The target was a bacterial restriction endonuclease with this sequence: MANRSPEQGLIDEFVAHLKQHKDDNLRIETVINTSCKSKNYADVEFRSAANLHWVIEAKSDESKDRHNTIHKIFGELLKETGKTSRSDCCYAILIPESAVGFYSRAFQSIAREKFLGFGELIPIDTVFTSSATGIGQLSWESLYDDYKP

The starting design was a helical minibinder of 73 residues: MEFKYIQYLRDEEGLKKIAEELLKALEEALKNGASEEELKEFKTIANVIQYKAWARGFKEVEKLVKEVLEKLA

Backbone model:
């Protein structure tokens, strides 16, 4: 059995939750891509049962290089917006539920106004979290504000 | 109705205007016997507006688009 990267493991867990999800906005109808190794598609890209086109970049929380890898997600999201005619797209990030506090703290090194402006720019429509028991959603603003110094 | 760039709207007044136009267009389409495919398009656009309004805390827009979604139920 092939070893999966932690990021692919996060994606596989999330996708499994989506396939059985009660909300038609989130339940997968058509898979476009679920491999973090794809160069042509976002890490998780699908059309939901409600016909929303989800474009999602995932980031796991590998312990040794977590700070060095999290800011790559900004560039990855920017690259996805370069695709045209996507009026039915919803953009999101996916992180482990257990990593919300860590990412919130790390992102707070960015000026709040600029962090929120980035979310408006893409636009980021939601932040997904995943764990063994299910998925959750945060707003981009709530992600920034989650960590209480 | 052309909503090609709705994902780039950032302000509450813009989203509110689009949601109001969507509701008006839906009411007209229902009176004219809109096809199931047409109604799915309205639902897709409404869901996109819903997520954008929710992400930014635009409560009035959320309420308006919920009215659209209820008419599509």
């Amino acid at each position: 059995m092939a070893n999966r990267s932690p990021e692919q493991g996060l994606i596989d867990e999330f996708v499994a939750h989506l396939k059985q999800h009660k909300d038609d906005n989130l339940r997968i109808e058509t898979v476009i891509n679920t491999s973090c190794k794809s160069k042509n598609y976002a890490d998780v890209e699908f059309r939901s049962a409600a016909n929303l086109h989800w474009v999602i970049e995932a980031k796991s929380d590998e312990s040794k290089d977590r700070h060095n890898t999290i800011h790559k997600i900004f560039g990855e999201l920017l690259k996805e917006t370069g695709k045209t005619s996507r009026s039915d797209c919803c953009y999101a990030i996916l992180i482990p539920e257990s990593a919300v506090g860590f990412y919130s703290r790390a992102f707070q090194s960015i000026a709040r106004e600029k962090f929120l402006g980035f979310g408006e720019l893409i636009p980021i429509d939601t932040v997904f979290t995943s764990s063994a028991t299910g998925i959750g959603q945060l707003s981009w603003e709530s992600l920034y504000d989650d960590y209480k110094p | 109705m052309e909503f090609k760039y709705i994902q780039y709207l950032r302000d509450e007044e813009g989203l509110k205007k689009i949601a109001e136009e969507l509701l008006k267009a839906l009411e007209e389409a229902l009176k004219n016997g809109a096809s199931e495919e047409e109604l799915k398009e309205f639902k897709t656009i409404a869901n996109v507006i819903q997520y954008k309004a929710w992400a930014r805390g635009f409560k009035e827009v959320e309420k308006l688009v919920k009215e659209v979604l209820e008419k599509l139920a």

The site on the target combined strand residues, including Leu52, Trp54, Cys90, Thr126, Gln137 and Leu138, with loops at Ser85 to Asp88 and Pro123 to Asp125, and the helical Glu120. All structures and outcomes here came from computational prediction, and none was confirmed by experiment.

Each variant carried two swaps in the binder and was compared with the working design, the best found up to that point. The starting design could not be placed reliably on the target, so its contacts were unknown.

The first variant combined Lys4Ser in helix 1 with Tyr51Phe in helix 3, removing a positive charge and a ring hydroxyl. It ranked lower than the start. Its placement was also uncertain, so no contact could explain the loss.

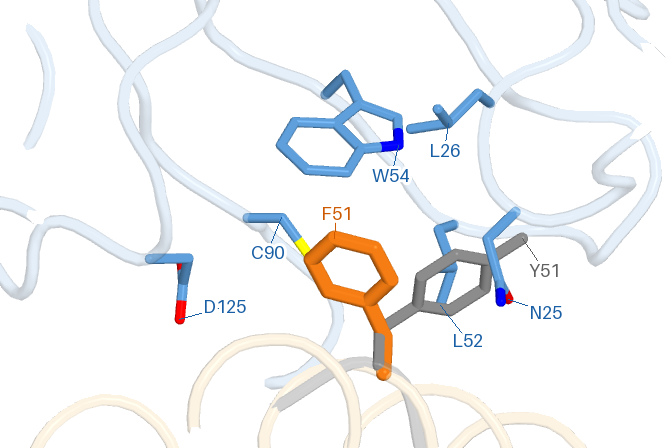
Tyr51Phe, with the old binder laid onto the new pose, shows the old side chain in gray, the new in orange, and target residues including Leu52, Trp54 and Cys90 in blue. Here and below, any dashes link polar atoms that lie close in one sampled model; the description keeps to bonds found in a majority of the models.

Thr44Ile and Asn47Tyr replaced two small polar side chains on helix 3 with larger, more hydrophobic ones. The calculation disfavored the pair, and the added nonpolar surface brought no definite binding mode.

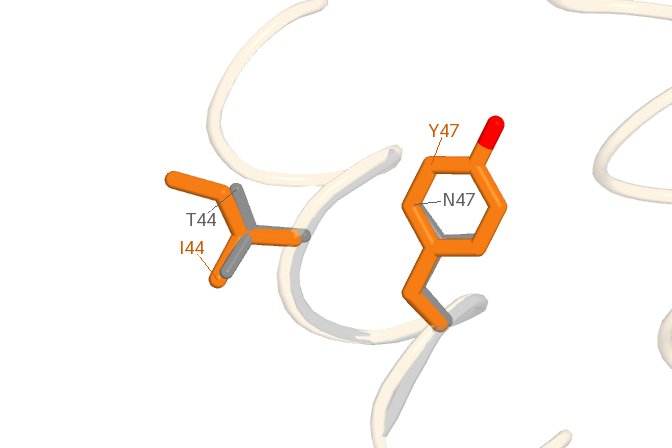
Asn47Tyr and Thr44Ile appear with the old binder laid onto the new pose and no target residue close enough to draw.

Tyr5Glu traded a ring for an acid on helix 1, while Thr44Phe added a ring to helix 3. This variant scored below the start, again without a trustworthy pose to interpret.

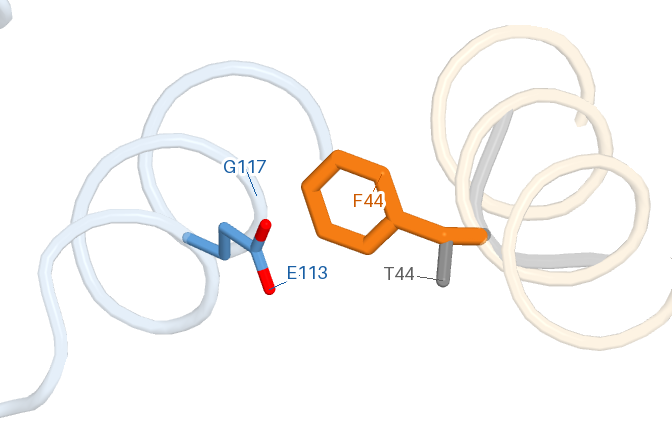
Thr44Phe is shown near target Glu113 and Gly117, with the old binder laid onto the new pose.

Within helix 3, Asn47Gln lengthened an amide side chain and Ala55Glu replaced a methyl group with an acidic chain. The result was a predicted loss, with the interface still undefined.

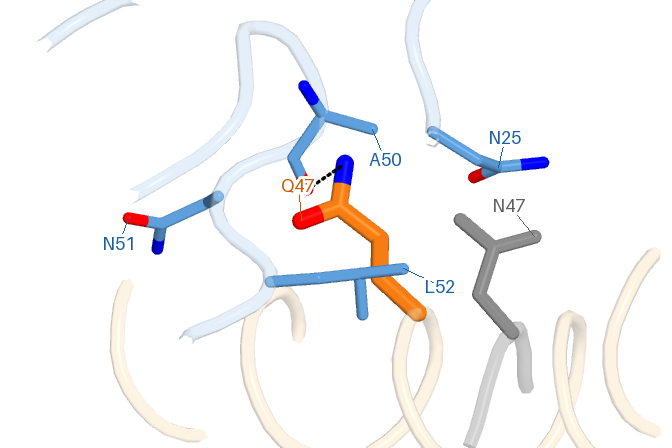
Asn47Gln is shown with target Asn25, Ala50, Asn51 and Leu52.

Lys4Gly removed a side chain from helix 1, and Val48Ile enlarged one on helix 3. Together they were predicted to be deleterious. Glycine tends to destabilize helices, but with the pose unresolved that was only a possible cause.

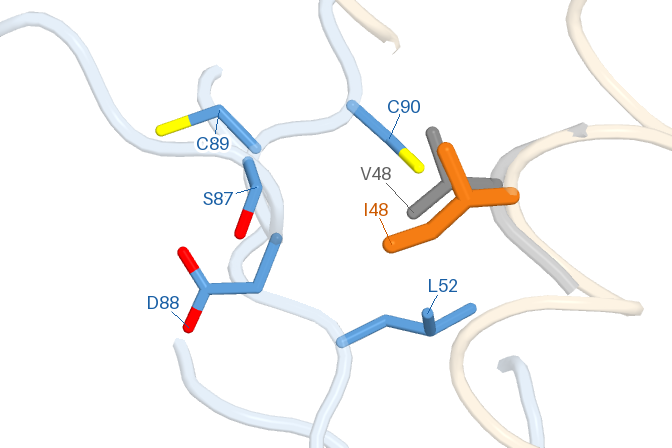
Val48Ile is shown with target Leu52 and Ser87 to Cys90.

Leu15Tyr put an aromatic ring on helix 2, and Ala55Met put a long, flexible, nonpolar side chain on helix 3. The variant ranked far higher and became the working design. The binder now had a defined pose, in which Met55 rested against target Thr126 while Tyr15 made no consistent contact. Methionine plausibly reached surface that alanine could not, although an indirect contribution from Tyr15 remained possible.

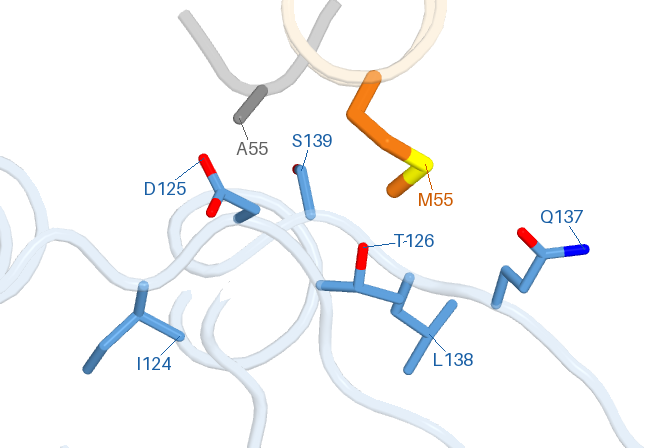
Ala55Met is shown with target Ile124 to Thr126 and Gln137 to Ser139.

Next came Lys4Ser and Gln7Asn in helix 1. Lys4 had no regular partner, whereas Gln7 touched target Ser85 and hydrogen bonded to it. The pair was predicted to be beneficial, and both swaps joined the working design. Ser4 nestled against target Arg86 and Ser87. Asn7 kept the bond to target Ser85, added one to the backbone of Arg86 and touched Pro123. Elsewhere, binder Arg10 gained a salt bridge to target Glu120, and binder Ile45 eased away from target Ser87. Shorter polar side chains may have fitted this loop more closely, though neither swap could be credited alone.

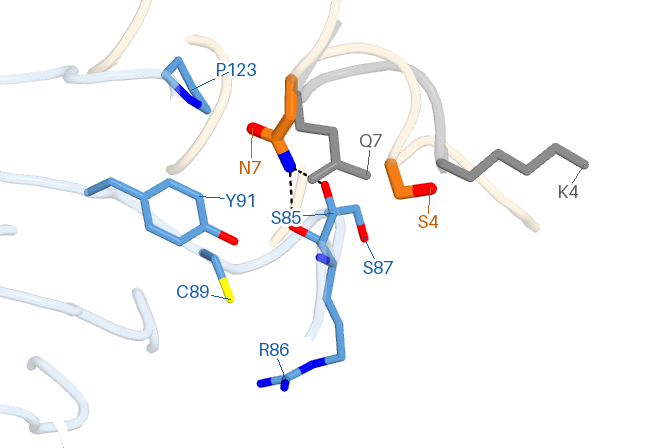
Gln7Asn and Lys4Ser are shown with target Ser85, Arg86, Ser87 and Pro123.

Phe58Tyr, in a loop, and Glu70Asp, in helix 4, altered residues with no lasting target contact. They were predicted to be neutral and were not kept. Neither new side chain engaged the target. Binder Arg10 lost its salt bridge and binder Asn47 its packing against target Ala50, suggesting that those contacts mattered little.

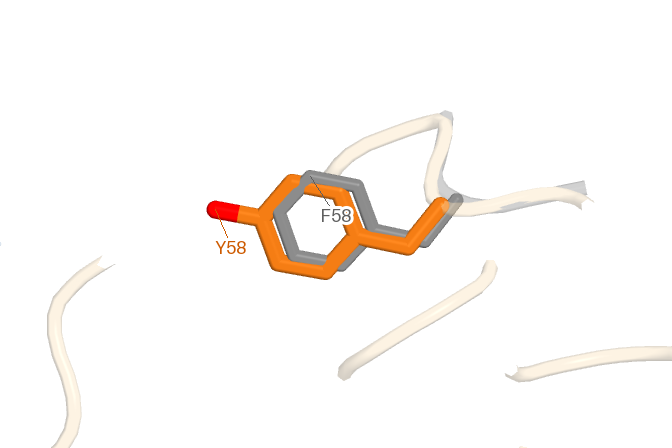
Phe58Tyr is shown with no target residue close enough to draw.

Ile45Met and Lys52His both changed helix 3. Ile45 only grazed target Ser87, but Lys52 lay against target Cys90 and Asp125, formed a salt bridge with the latter and hydrogen bonded to the Cys89 backbone. The variant scored far below the working design and no longer had a reliable pose. Histidine is shorter than lysine and mostly uncharged at neutral pH, so it probably could not sustain those interactions, though Met45 may have contributed.

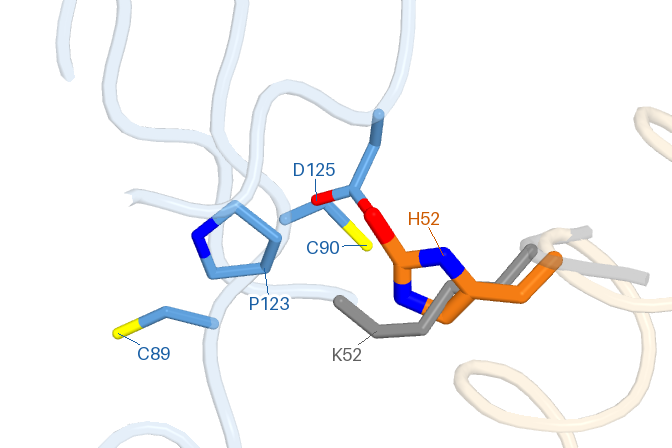
Lys52His is shown with target Cys89, Cys90, Pro123 and Asp125.

Phe58Tyr returned alongside Lys59Pro at the start of helix 4, where neither original residue had a steady target partner. The ranking was essentially unchanged, and the working design stayed. The replacements also remained off the interface. Proline is often tolerated in a helix's first turn, which may explain its lack of effect.

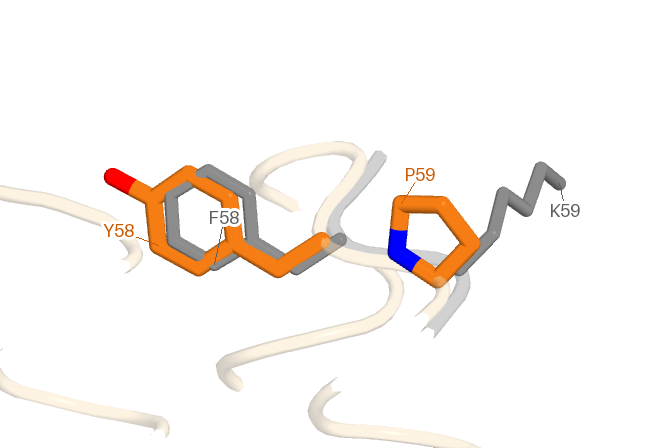
Phe58Tyr and Lys59Pro are shown with no target residue in drawing range.

Tyr8His in helix 1 replaced a ring that brushed target Ser85, and Arg56His in helix 3 replaced a salt bridge partner of target Asp125. A large predicted loss followed. His8 made no stable contact, His56 scarcely reached the aspartate, and the target loop lost its packing with binder Ser4 and its Ser85 bond to binder Asn7. As at position 52, the target's Asp125 seemed to call for a long, positive side chain, although neither histidine swap was tested alone.

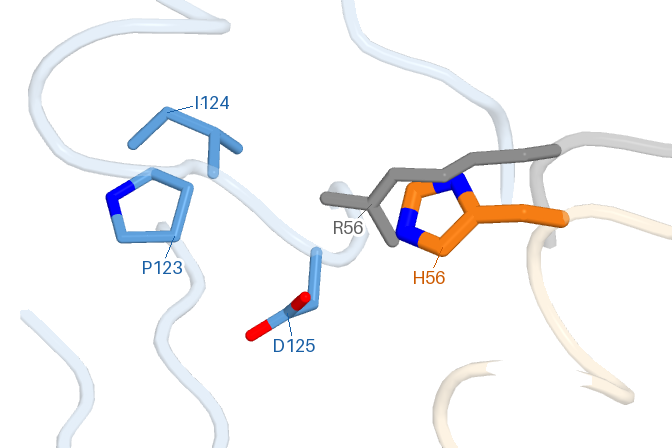
Arg56His is shown with target Pro123, Ile124 and Asp125.

Ser4Leu was paired with Tyr51Thr. Ser4 sat against target Arg86 and Ser87, while Tyr51 contacted target Asn25, Leu52, Trp54 and Thr126 and hydrogen bonded to Thr126 and Gln137. The calculation strongly disfavored this variant. Thr51 touched only target Trp54 and Cys90, without those bonds. Leu4 met target Asp88 and bonded through its backbone to Ser87, and binder Asn7 exchanged target Ser85 for the backbones of Ser87 and Cys89. The rearranged loop contacts apparently could not make up for losing a ring that spanned nonpolar and polar partners.

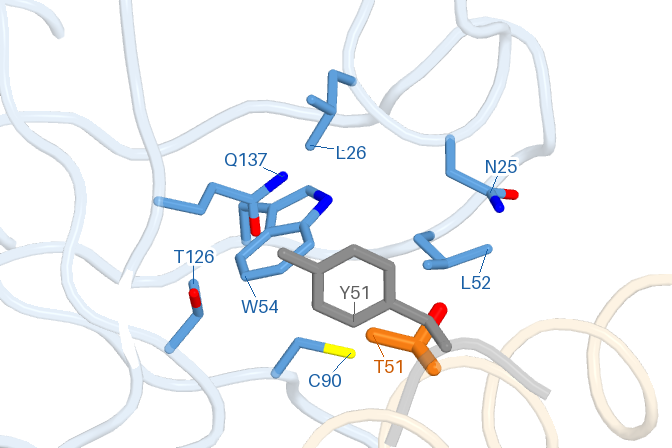
Tyr51Thr is shown with target Asn25, Leu52, Trp54, Cys90, Thr126 and Gln137.

Ile45Gln and Val48Ile altered neighboring turns of helix 3, where Ile45 skimmed target Ser87 and Val48 fitted against target Leu52 and Asp88. The variant ranked far lower, and its placement became uncertain. One extra carbon may have crowded position 48, or the helix may have needed isoleucine at 45.

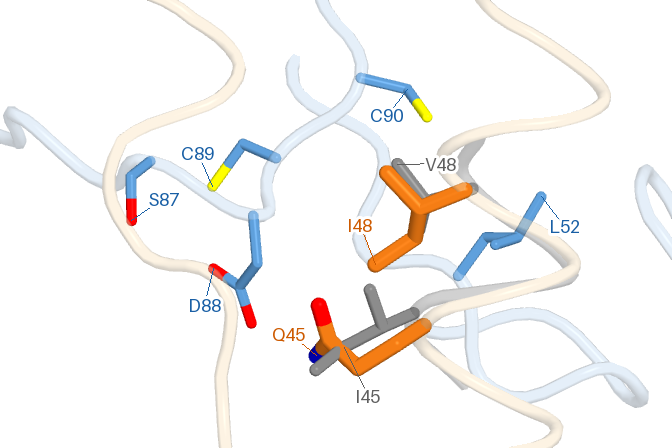
Val48Ile and Ile45Gln are shown with target Leu52, Ser87 and Asp88.

Tyr8Trp enlarged the ring beside target Ser85, while Val48Ala trimmed the side chain meeting target Leu52 and Asp88. The pair was predicted to be strongly deleterious, and no dependable pose remained. Alanine may have left a gap, though the bulky tryptophan could also have been responsible.

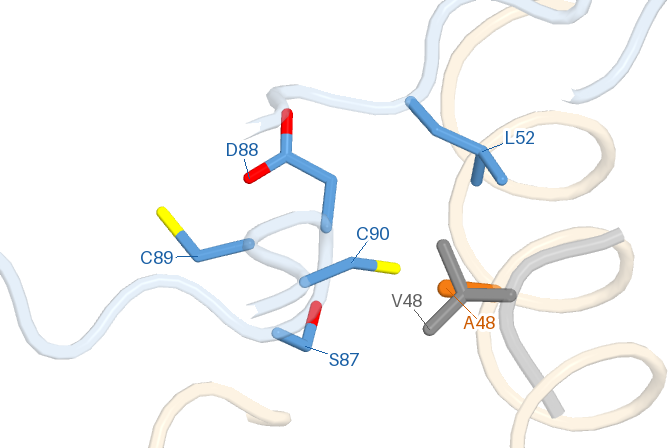
Val48Ala is shown with target Leu52 and Ser87 to Cys90.

Arg10Leu removed the loop charge paired with target Glu120, and Val48Phe put a ring where valine met target Leu52 and Asp88. This variant scored far below the working design and could not be placed with confidence. Since the salt bridge had earlier vanished at no evident cost, crowding at position 48 was the likelier cause.

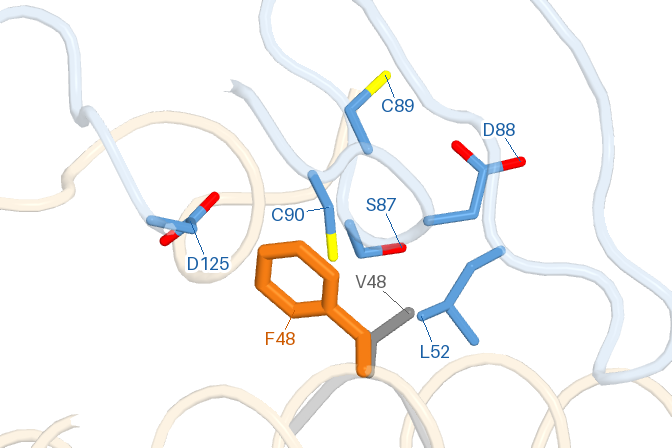
Val48Phe, laid onto the earlier design's pose, is shown with target Leu52, Asp88, Cys90 and Asp125.

Asn47Ile and Trp54Tyr followed in helix 3. Asn47 touched target Ala50 and bonded to its backbone, and the binder's Trp54 leaned on target Gln137. The predicted loss was large. Ile47 met target Leu52 instead, and Tyr54 had no steady partner. Also gone were the bonds from binder Asn7 and Tyr51 to target Ser85 and Thr126, respectively, and the packing of binder Thr44 on target Asn51, while binder Met55 picked up target Asp125. Losing the amide and the larger ring may have shifted the whole interface.

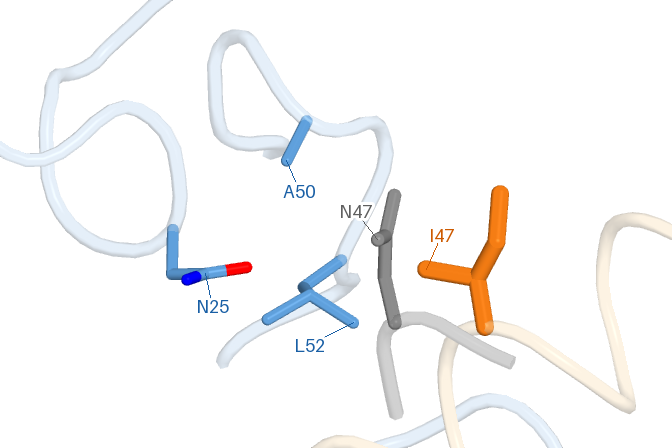
Asn47Ile is shown with target Asn25, Ala50 and Leu52.

Asn7Tyr replaced the amide bonded to target Ser85 and Arg86, and Met55Leu replaced the side chain lying across target Thr126 and Leu138. The variant ranked far lower. Tyr7 made only glancing contact with target Ser87, Cys89 and Pro123, and Leu55 moved to target Asp125. Binder Ser4 lost its packing and binder Arg10 its salt bridge. Tyrosine was perhaps too bulky for the loop, and branched leucine may have lacked methionine's reach.

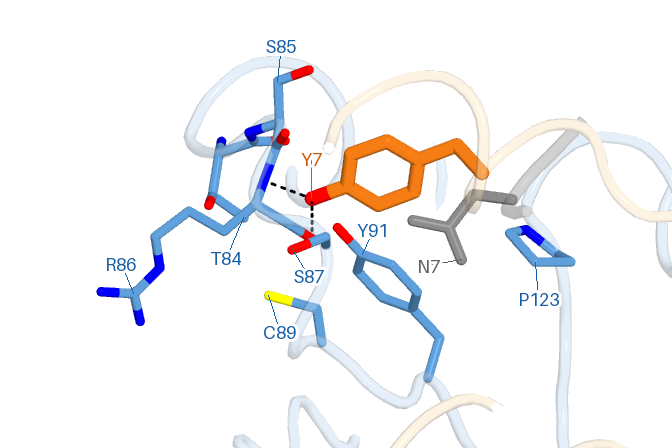
Asn7Tyr is shown with target Ser85, Arg86, Ser87, Cys89 and Pro123.

Asn7Gln and Met55Phe changed the same residues, starting from the same contacts. They scored below the working design, by less than the previous pair. Gln7 bonded to the backbones of target Arg86 and Cys89 and touched Tyr91. Phe55 spread over target Asp125, Thr126 and Gln137 to Ser139, but binder Lys52 parted from target Cys90 and binder Trp54 from target Gln137. The rigid ring may have made its contacts at its neighbors' expense.

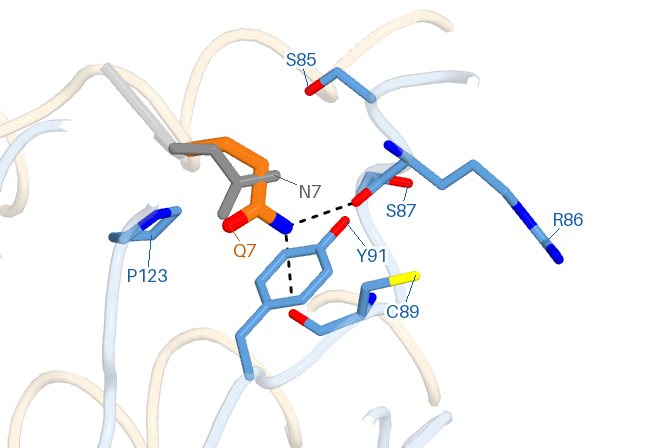
Asn7Gln is shown with target Ser85, Arg86, Cys89 and Tyr91.

Phe3Tyr changed a loop residue in faint contact with target Ser87, and Met55Glu put a charge where methionine covered target Thr126 and Leu138. The pair was heavily disfavored. Tyr3 held no contact, and although Glu55 hydrogen bonded to target Gln137, binder Trp54 left that residue. Binder Asn7 and Tyr51 also lost their bonds to target Ser85 and Thr126. An acid probably suited this partly nonpolar patch poorly, especially beside target Asp125.

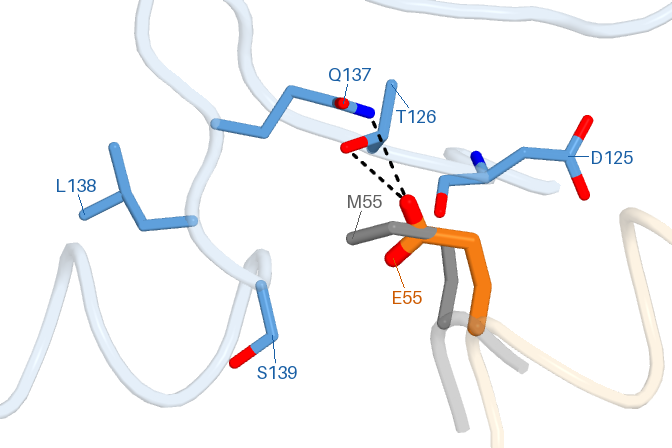
Met55Glu is shown with target Asp125, Thr126, Gln137 and Leu138.

The best design overall carried Lys4Ser, Gln7Asn, Leu15Tyr and Ala55Met, ranked far above the start and had a confidently predicted interface: MEFSYINYLRDEEGYKKIAEELLKALEEALKNGASEEELKEFKTIANVIQYKAWMRGFKEVEKLVKEVLEKLA

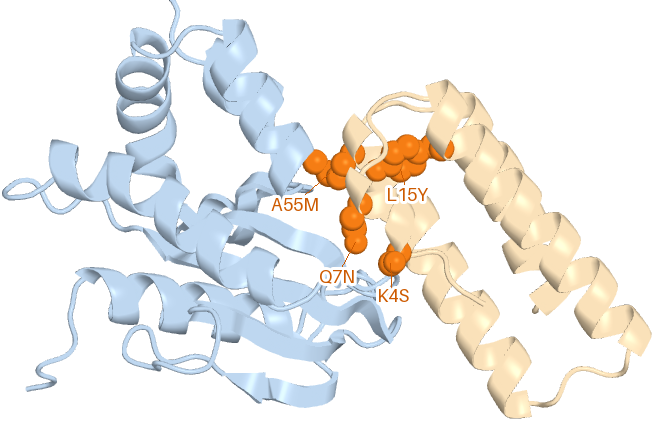
The whole final complex shows the target in pale blue and the binder in pale orange, with side chains that differ from the start as orange spheres.

For this target, the predictions favored an interface carried by binder helix 3, although paired swaps left each single preference an inference. At its center were a compact valine at 48 against target Leu52 and Asp88, a tyrosine at 51 reaching from target Leu52 and Trp54 to Thr126 and Gln137, and a flexible methionine at 55 over target Thr126 and Leu138. Long, positive side chains at 52 and 56 paired with target Asp125. Around these, binder Thr44, Asn47 and Trp54 met target Asn51, Ala50 and Gln137, respectively. On helix 1, the predictions favored small polar residues, serine at 4 and asparagine at 7, against the target's Ser85 to Ser87.

Swaps at binder positions 58, 59 and 70 made little computed difference. The changes to avoid were those seen in disfavored variants: resizing Val48, removing the ring at 51, putting histidine at 52 or 56, adding bulk at 4 or 7, and placing a branched, aromatic or acidic side chain at 55.